Editing a nanobody against a yippee-like protein

The nanobody covers a surface of Protein yippee-like, from Streptophytina, made up of short stretches of strand, their neighbouring loops and the N-terminal tail. All structures here are modelled, and each effect on binding comes from a calculation rather than a laboratory test.

Target: MGRLYLIQLDGRIYSCRNCRSHLAQCDELVSKSFHCRHGKAYLFNTVVNVSVGPLEDRMMTTGKHTVADIFCNSCQQVVGWKYEVAFEKSQKYKEGKFILERAKMVDGDGSDSFPISDGDDE

Starting nanobody: EVQLQASGGGLVQAGGSLRLSCAASRSISSMLAVGWYRQAPGKQRELVASILWDGNELYPDSVKGRFAISRDNAENTVYLQMNSLKPEDTAVYYCNTARRGSDPFWGQGTQVTVSS

Predicted structure:
Amino acid sequence: MGRLYLIQLDGRIYSCRNCRSHLAQCDELVSKSFHCRHGKAYLFNTVVNVSVGPLEDRMMTTGKHTVADIFCNSCQQVVGWKYEVAFEKSQKYKEGKFILERAKMVDGDGSDSFPISDGDDE
Amino acid sequence: EVQLQASGGGLVQAGGSLRLSCAASRSISSMLAVGWYRQAPGKQRELVASILWDGNELYPDSVKGRFAISRDNAENTVYLQMNSLKPEDTAVYYCNTARRGSDPFWGQGTQVTVSS
């Protein structure tokens, strides 16, 4: 039996578009250069307030990966996925990291937030 | 599309119990989670119980120890046992699911009224 406990983040954050639950600190962002079926996706070192679904193998453009969908603890919206295994050596840096789909997020808590800089994303 | 039908509400005295049922139109064994929500007049809808694909259960502090979620995959039904009911539990109760590729779908709810 688990407790629904929502972590409150400080500073610049991303939140769930549907329920505004906090999902990630902006300073945990690794890359904005990812894509999903619905557009852009961002890679993060860590996210909060999500649950992890069952593991699945997927063939992605960068090779085979084992991933699990992640969904918001508060509203149950699927917001992205977690990388468990990357089978190509060049892709191993993704393991343990999380994708949030840009279409599933809002900047900040939906109020006045500064844009995240794109200048260092390579 | 998955639809979920909530039933079992009614009028109950404070301290009483009710058991709600949530019948799914498709197999619940393929869902990432099934959750119970409630909405009282003038308030936002809130999650009160969730059962995940691996059987883990989540509860907010406001209901912990009083509410219990369970599922029966063979009958495609999720239950919410509500004990030690208080007037502040009065609300329309809904069930919903976490499923890849779909936004949550809200069906009709079931009214629970707890009198003092």

Residues are numbered sequentially along each chain, not by an antibody scheme. Each mutant carries one edit to the nanobody and is compared with the working design, the best so far.

1. What does Leu32→Ile do in CDR1? Prediction: The mutant ranks worse. Both side chains lie against the target's Pro54 and Phe71, so the local contacts leave this unexplained. Elsewhere, binder Tyr37 loses its hydrogen bond to the backbone of target Cys75, though other contacts form nearby.

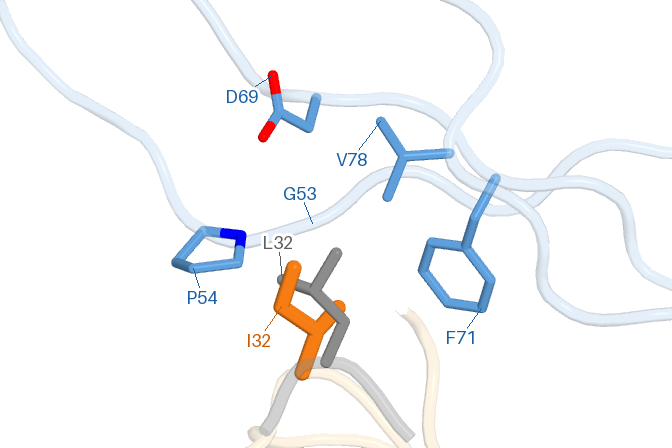
Leu32→Ile near target Pro54 and Phe71, with the old side chain gray, the new one orange and target residues blue. Here and below, any dashes link polar atoms that lie close in one sampled model; the text goes by what most predictions agree on, which may be fewer bonds.

2. How does Leu52→Gln fare in CDR2? Prediction: It is expected to be a stronger binder. Glutamine keeps leucine's contact with target Phe71 and adds a hydrogen bond to target Ser51, probably because its amide suits this polar neighbour of the ring. The edit enters the working design.

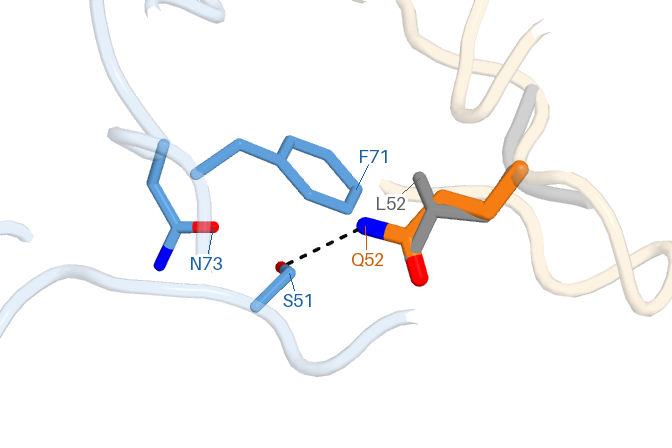
Leu52→Gln beside target Ser51, Phe71 and Asn73.

3. What follows from Tyr59→His, also in CDR2? Prediction: The mutant scores above the working design, and the edit is kept. Either ring rests on target Met1, while the main chain hydrogen-bonds to the backbone of target Gly2 and Leu4. Binder Arg100 gains packing against target Glu56, but nothing at the edited position clearly explains the improvement.

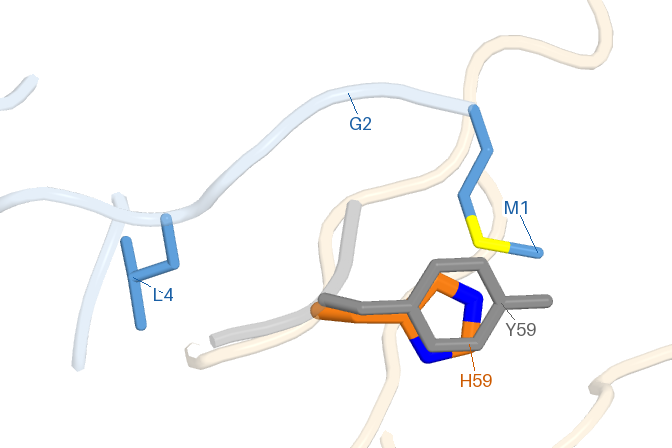
Tyr59→His with target Met1, Gly2 and Leu4.

4. What is the effect of Leu58→Trp in CDR2? Prediction: Binding is predicted to be weaker. Leucine touches target Gly2 and Asn73, whereas tryptophan touches Leu4 and Asn73. Binder Leu47 shifts from target Leu4 to Ser74, and binder Tyr37 changes hydrogen-bond partners, suggesting that the bulky ring disturbs its neighbours.

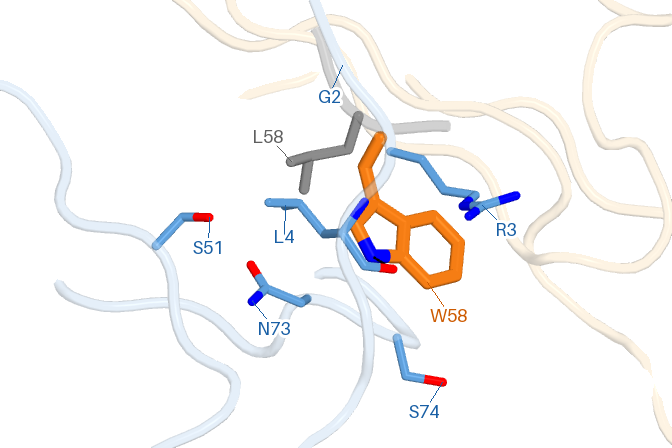
Leu58→Trp among target Gly2, Leu4, Asn73 and Ser74.

5. How does Leu58→Ala compare with the working design? Prediction: It ranks lower. Alanine loses target Asn73 and only grazes the N-terminal tail, while binder Ser50 and Asn96 lose their hydrogen bonds to target Gln76. With both a larger and a smaller residue doing worse, leucine seems well sized for this spot.

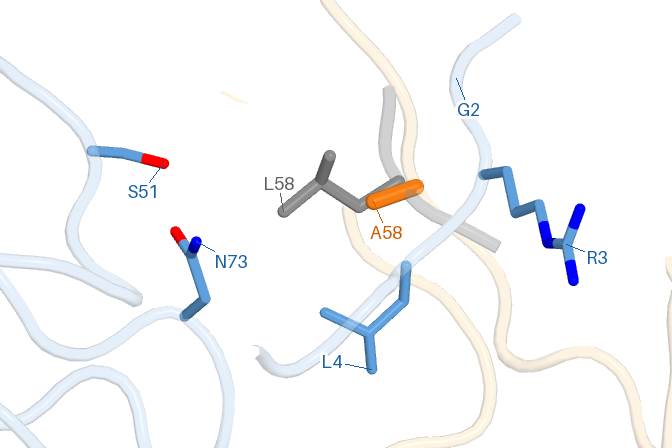
Leu58→Ala near target Gly2, Leu4 and Asn73.

6. Where does Glu57→Thr, in CDR2, leave the design? Prediction: The ranking is essentially unchanged, and glutamate stays. Both residues hydrogen-bond to target Gly2 backbone to backbone, which plausibly makes the side chain less important.

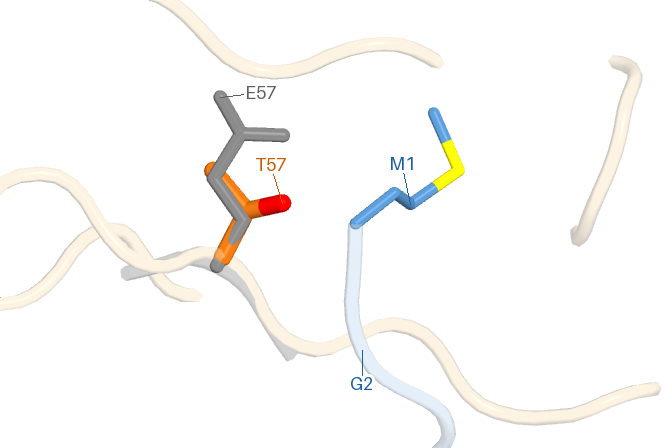
Glu57→Thr beside target Met1 and Gly2.

7. What happens with Trp53→Ile in CDR2? Prediction: The mutant is expected to be a far weaker binder. Tryptophan lies across target Gly53 and Pro54 and hydrogen-bonds to the backbone of target Val52. Isoleucine, with neither a broad ring nor a side-chain donor, retains only the Pro54 contact.

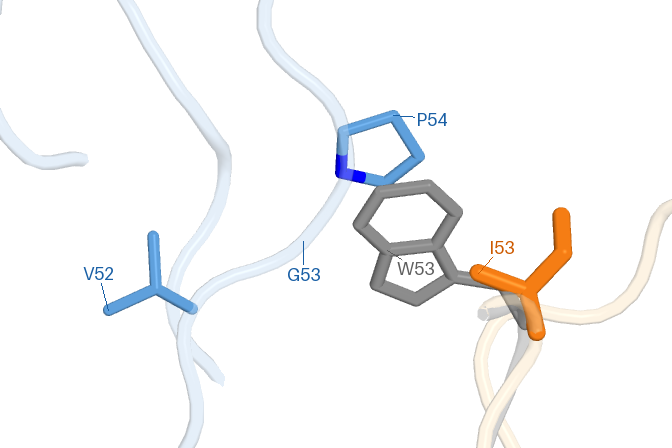
Trp53→Ile at target Val52, Gly53 and Pro54.

8. What does Ala98→Val do in CDR3? Prediction: It scores below the working design. Valine touches target Gln76 as alanine does, but binder Arg100 loses its salt bridge to target Asp69, and binder Lys64 comes near the like-charged target Arg3. The branched side chain may nudge the loop out of position.

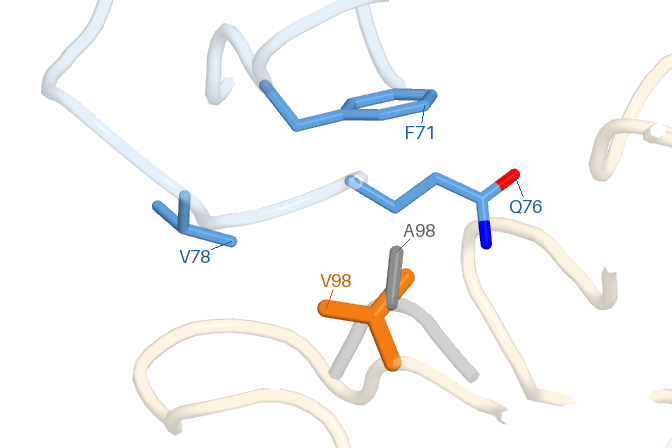
Ala98→Val near target Phe71, Gln76 and Val78.

9. How does Asn56→Ile fare in CDR2? Prediction: The mutant ranks worse. Asparagine only brushes target Gly2, and isoleucine finds no lasting partner, so its hydrophobic surface apparently goes unused. The salt bridge from binder Arg100 to target Asp69 also disappears, for no evident local reason.

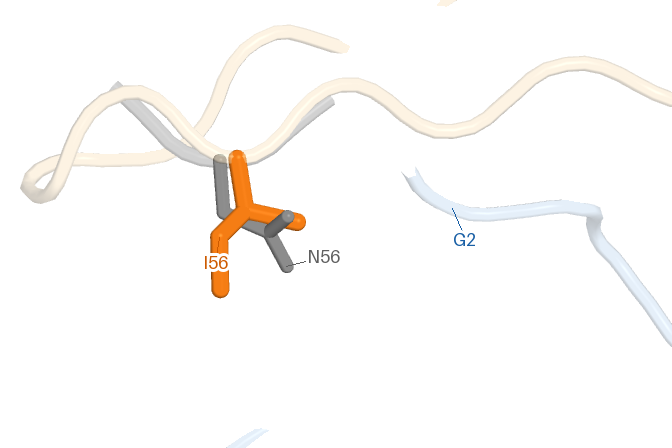
Asn56→Ile near target Gly2.

10. What comes of Ala33→Leu in CDR1? Prediction: It ranks far lower. Alanine sits against target Phe71, while the leucine mutant cannot be placed reliably on the target. There is probably too little room by the ring for a larger side chain.

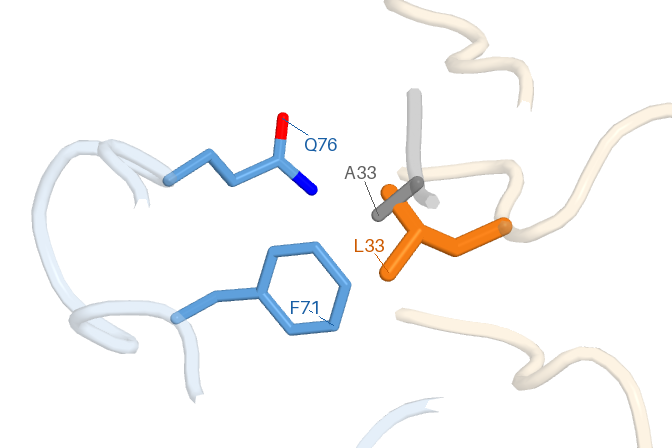
Ala33→Leu with target Phe71 and Gln76.

11. What is the effect of Arg100→Glu in CDR3? Prediction: The mutant is predicted to bind more weakly. Arginine forms salt bridges with target Glu56 and Asp69. Glutamate instead pairs with target Arg37 and touches His38 and Val78, but lies near the target's acidic Asp69 and Glu101. Repulsion and the lost bridges likely outweigh the new pairing.

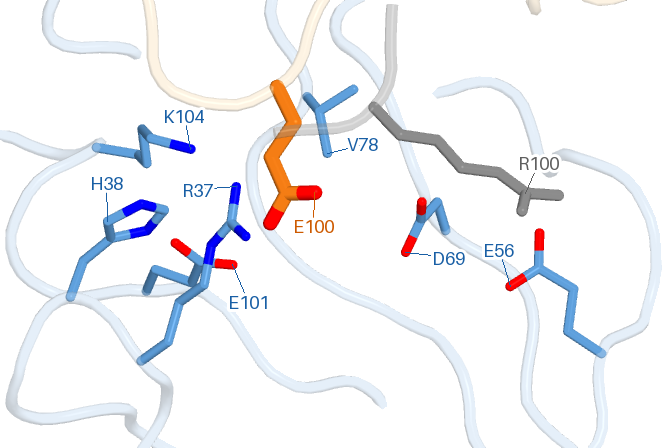
Arg100→Glu among target Arg37, His38, Glu56, Asp69 and Glu101.

12. How does Gly35→Glu, in CDR1, compare? Prediction: It scores far below the working design. Glycine makes only glancing contact with target Gln76, yet with glutamate no dependable binding arrangement emerges. A long, charged side chain may not fit so close to this target loop.

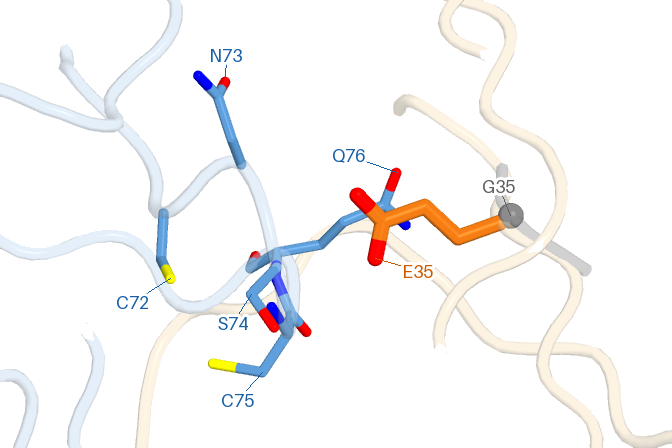
Gly35→Glu, overlaid on the working design's pose, beside the target stretch from Cys72 to Gln76.

13. What follows from Ala98→Pro in CDR3? Prediction: The mutant is predicted to bind more tightly, and the edit is carried forward. Proline keeps the contact with target Gln76 and also reaches Phe71. Binder Ser102 gains a backbone hydrogen bond to target Gln77 as binder Asp103 loses its bond to that residue, and some packing elsewhere is lost. Unlike valine, proline may add contact while holding the loop in a suitable shape.

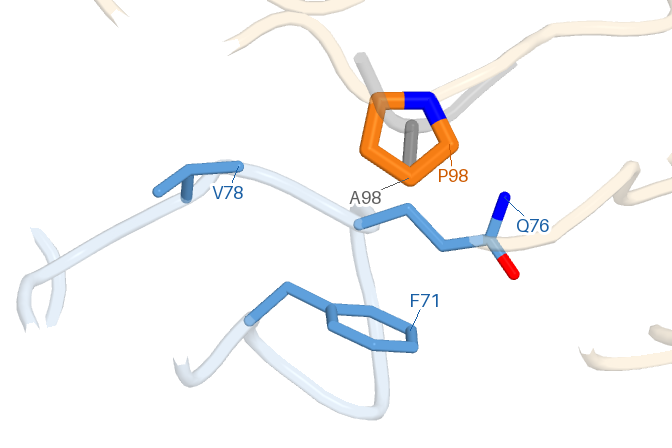
Ala98→Pro near target Phe71, Gln76 and Val78.

14. What does Trp53→Met do in CDR2? Prediction: It ranks far worse. Like isoleucine, methionine touches only target Pro54, giving up the Gly53 contact and the hydrogen bond to the Val52 backbone. Hydrophobicity alone appears insufficient here.

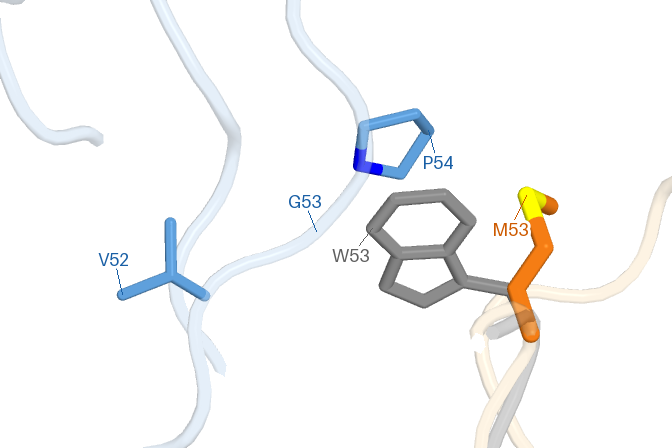
Trp53→Met at target Val52, Gly53 and Pro54.

15. How does Asp103→Pro fare in CDR3? Prediction: A much weaker binder is expected. Aspartate skims target Gln77, and proline does little more, brushing Gln77 and Asn18. Binder Asn96 loses its bond to the target's Cys75 backbone and changes its bonding to Gln76, while binder Leu58 leaves target Asn73. Proline here may distort the loop.

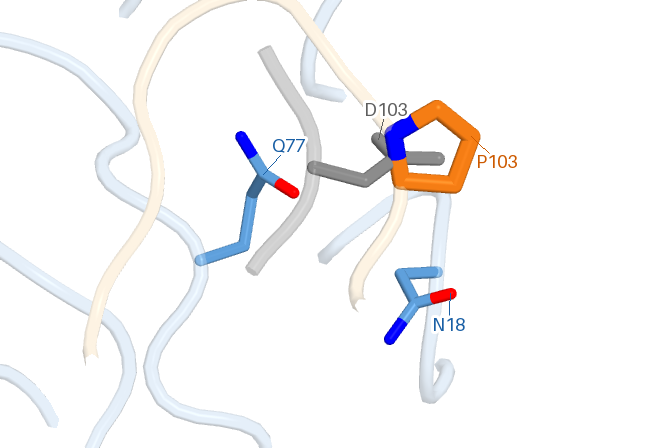
Asp103→Pro with target Asn18 and Gln77.

16. What happens with Pro98→Glu in CDR3? Prediction: The mutant ranks far lower. Proline's contacts with target Phe71 and Gln76 vanish, and the nanobody adopts a different pose, with glutamate only just reaching target His35 and Thr61. A charged side chain probably suits the original site poorly.

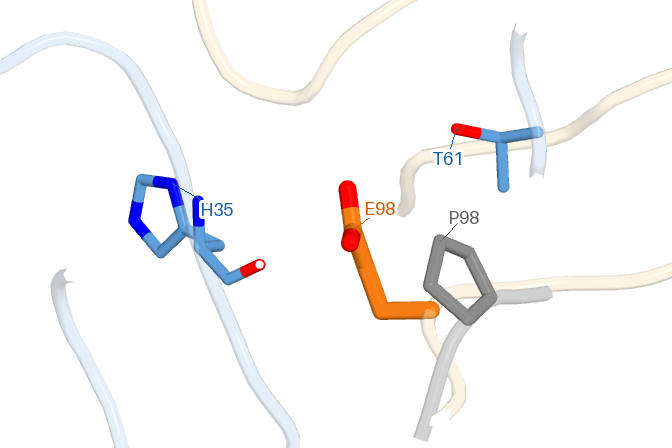
Pro98→Glu near target His35 and Thr61, with the previous binder overlaid on the mutant's pose.

The best design overall combines Leu52→Gln, Tyr59→His and Ala98→Pro. It ranks far above the starting nanobody, and its interface is predicted with confidence.

Final nanobody: EVQLQASGGGLVQAGGSLRLSCAASRSISSMLAVGWYRQAPGKQRELVASIQWDGNELHPDSVKGRFAISRDNAENTVYLQMNSLKPEDTAVYYCNTPRRGSDPFWGQGTQVTVSS

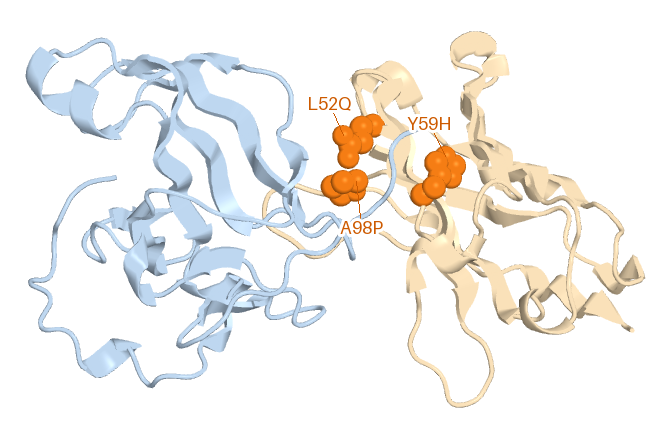
The final complex, with the target pale blue, the binder pale orange and the side chains that differ from the start as orange spheres.

The predictions favor a binder that surrounds target Phe71 with closely fitted side chains: Leu32, a small Ala33, a compact Pro98, and Gln52, whose amide also reaches target Ser51. Binder position 53 favors tryptophan, to cover target Gly53 and Pro54 and bond to the Val52 backbone. Position 100 favors a positive charge facing target Glu56 and Asp69.

The target's N-terminal tail is held largely through the backbone of binder residues 57 and 59, with histidine preferred over tyrosine at 59, and by a salt bridge from binder Asp61 to target Arg3. A medium-sized Leu58 suits target Asn73, while binder Tyr37, Ser50, Asn96 and Ser102 hydrogen-bond to the target loop from Ser74 to Gln77.

On the binder, the predictions argue against added bulk at 33, glutamate at 35, 98 or 100, valine at 98, isoleucine at 32 or 56, non-aromatic replacements at 53, a much larger or smaller residue at 58, and proline at 103.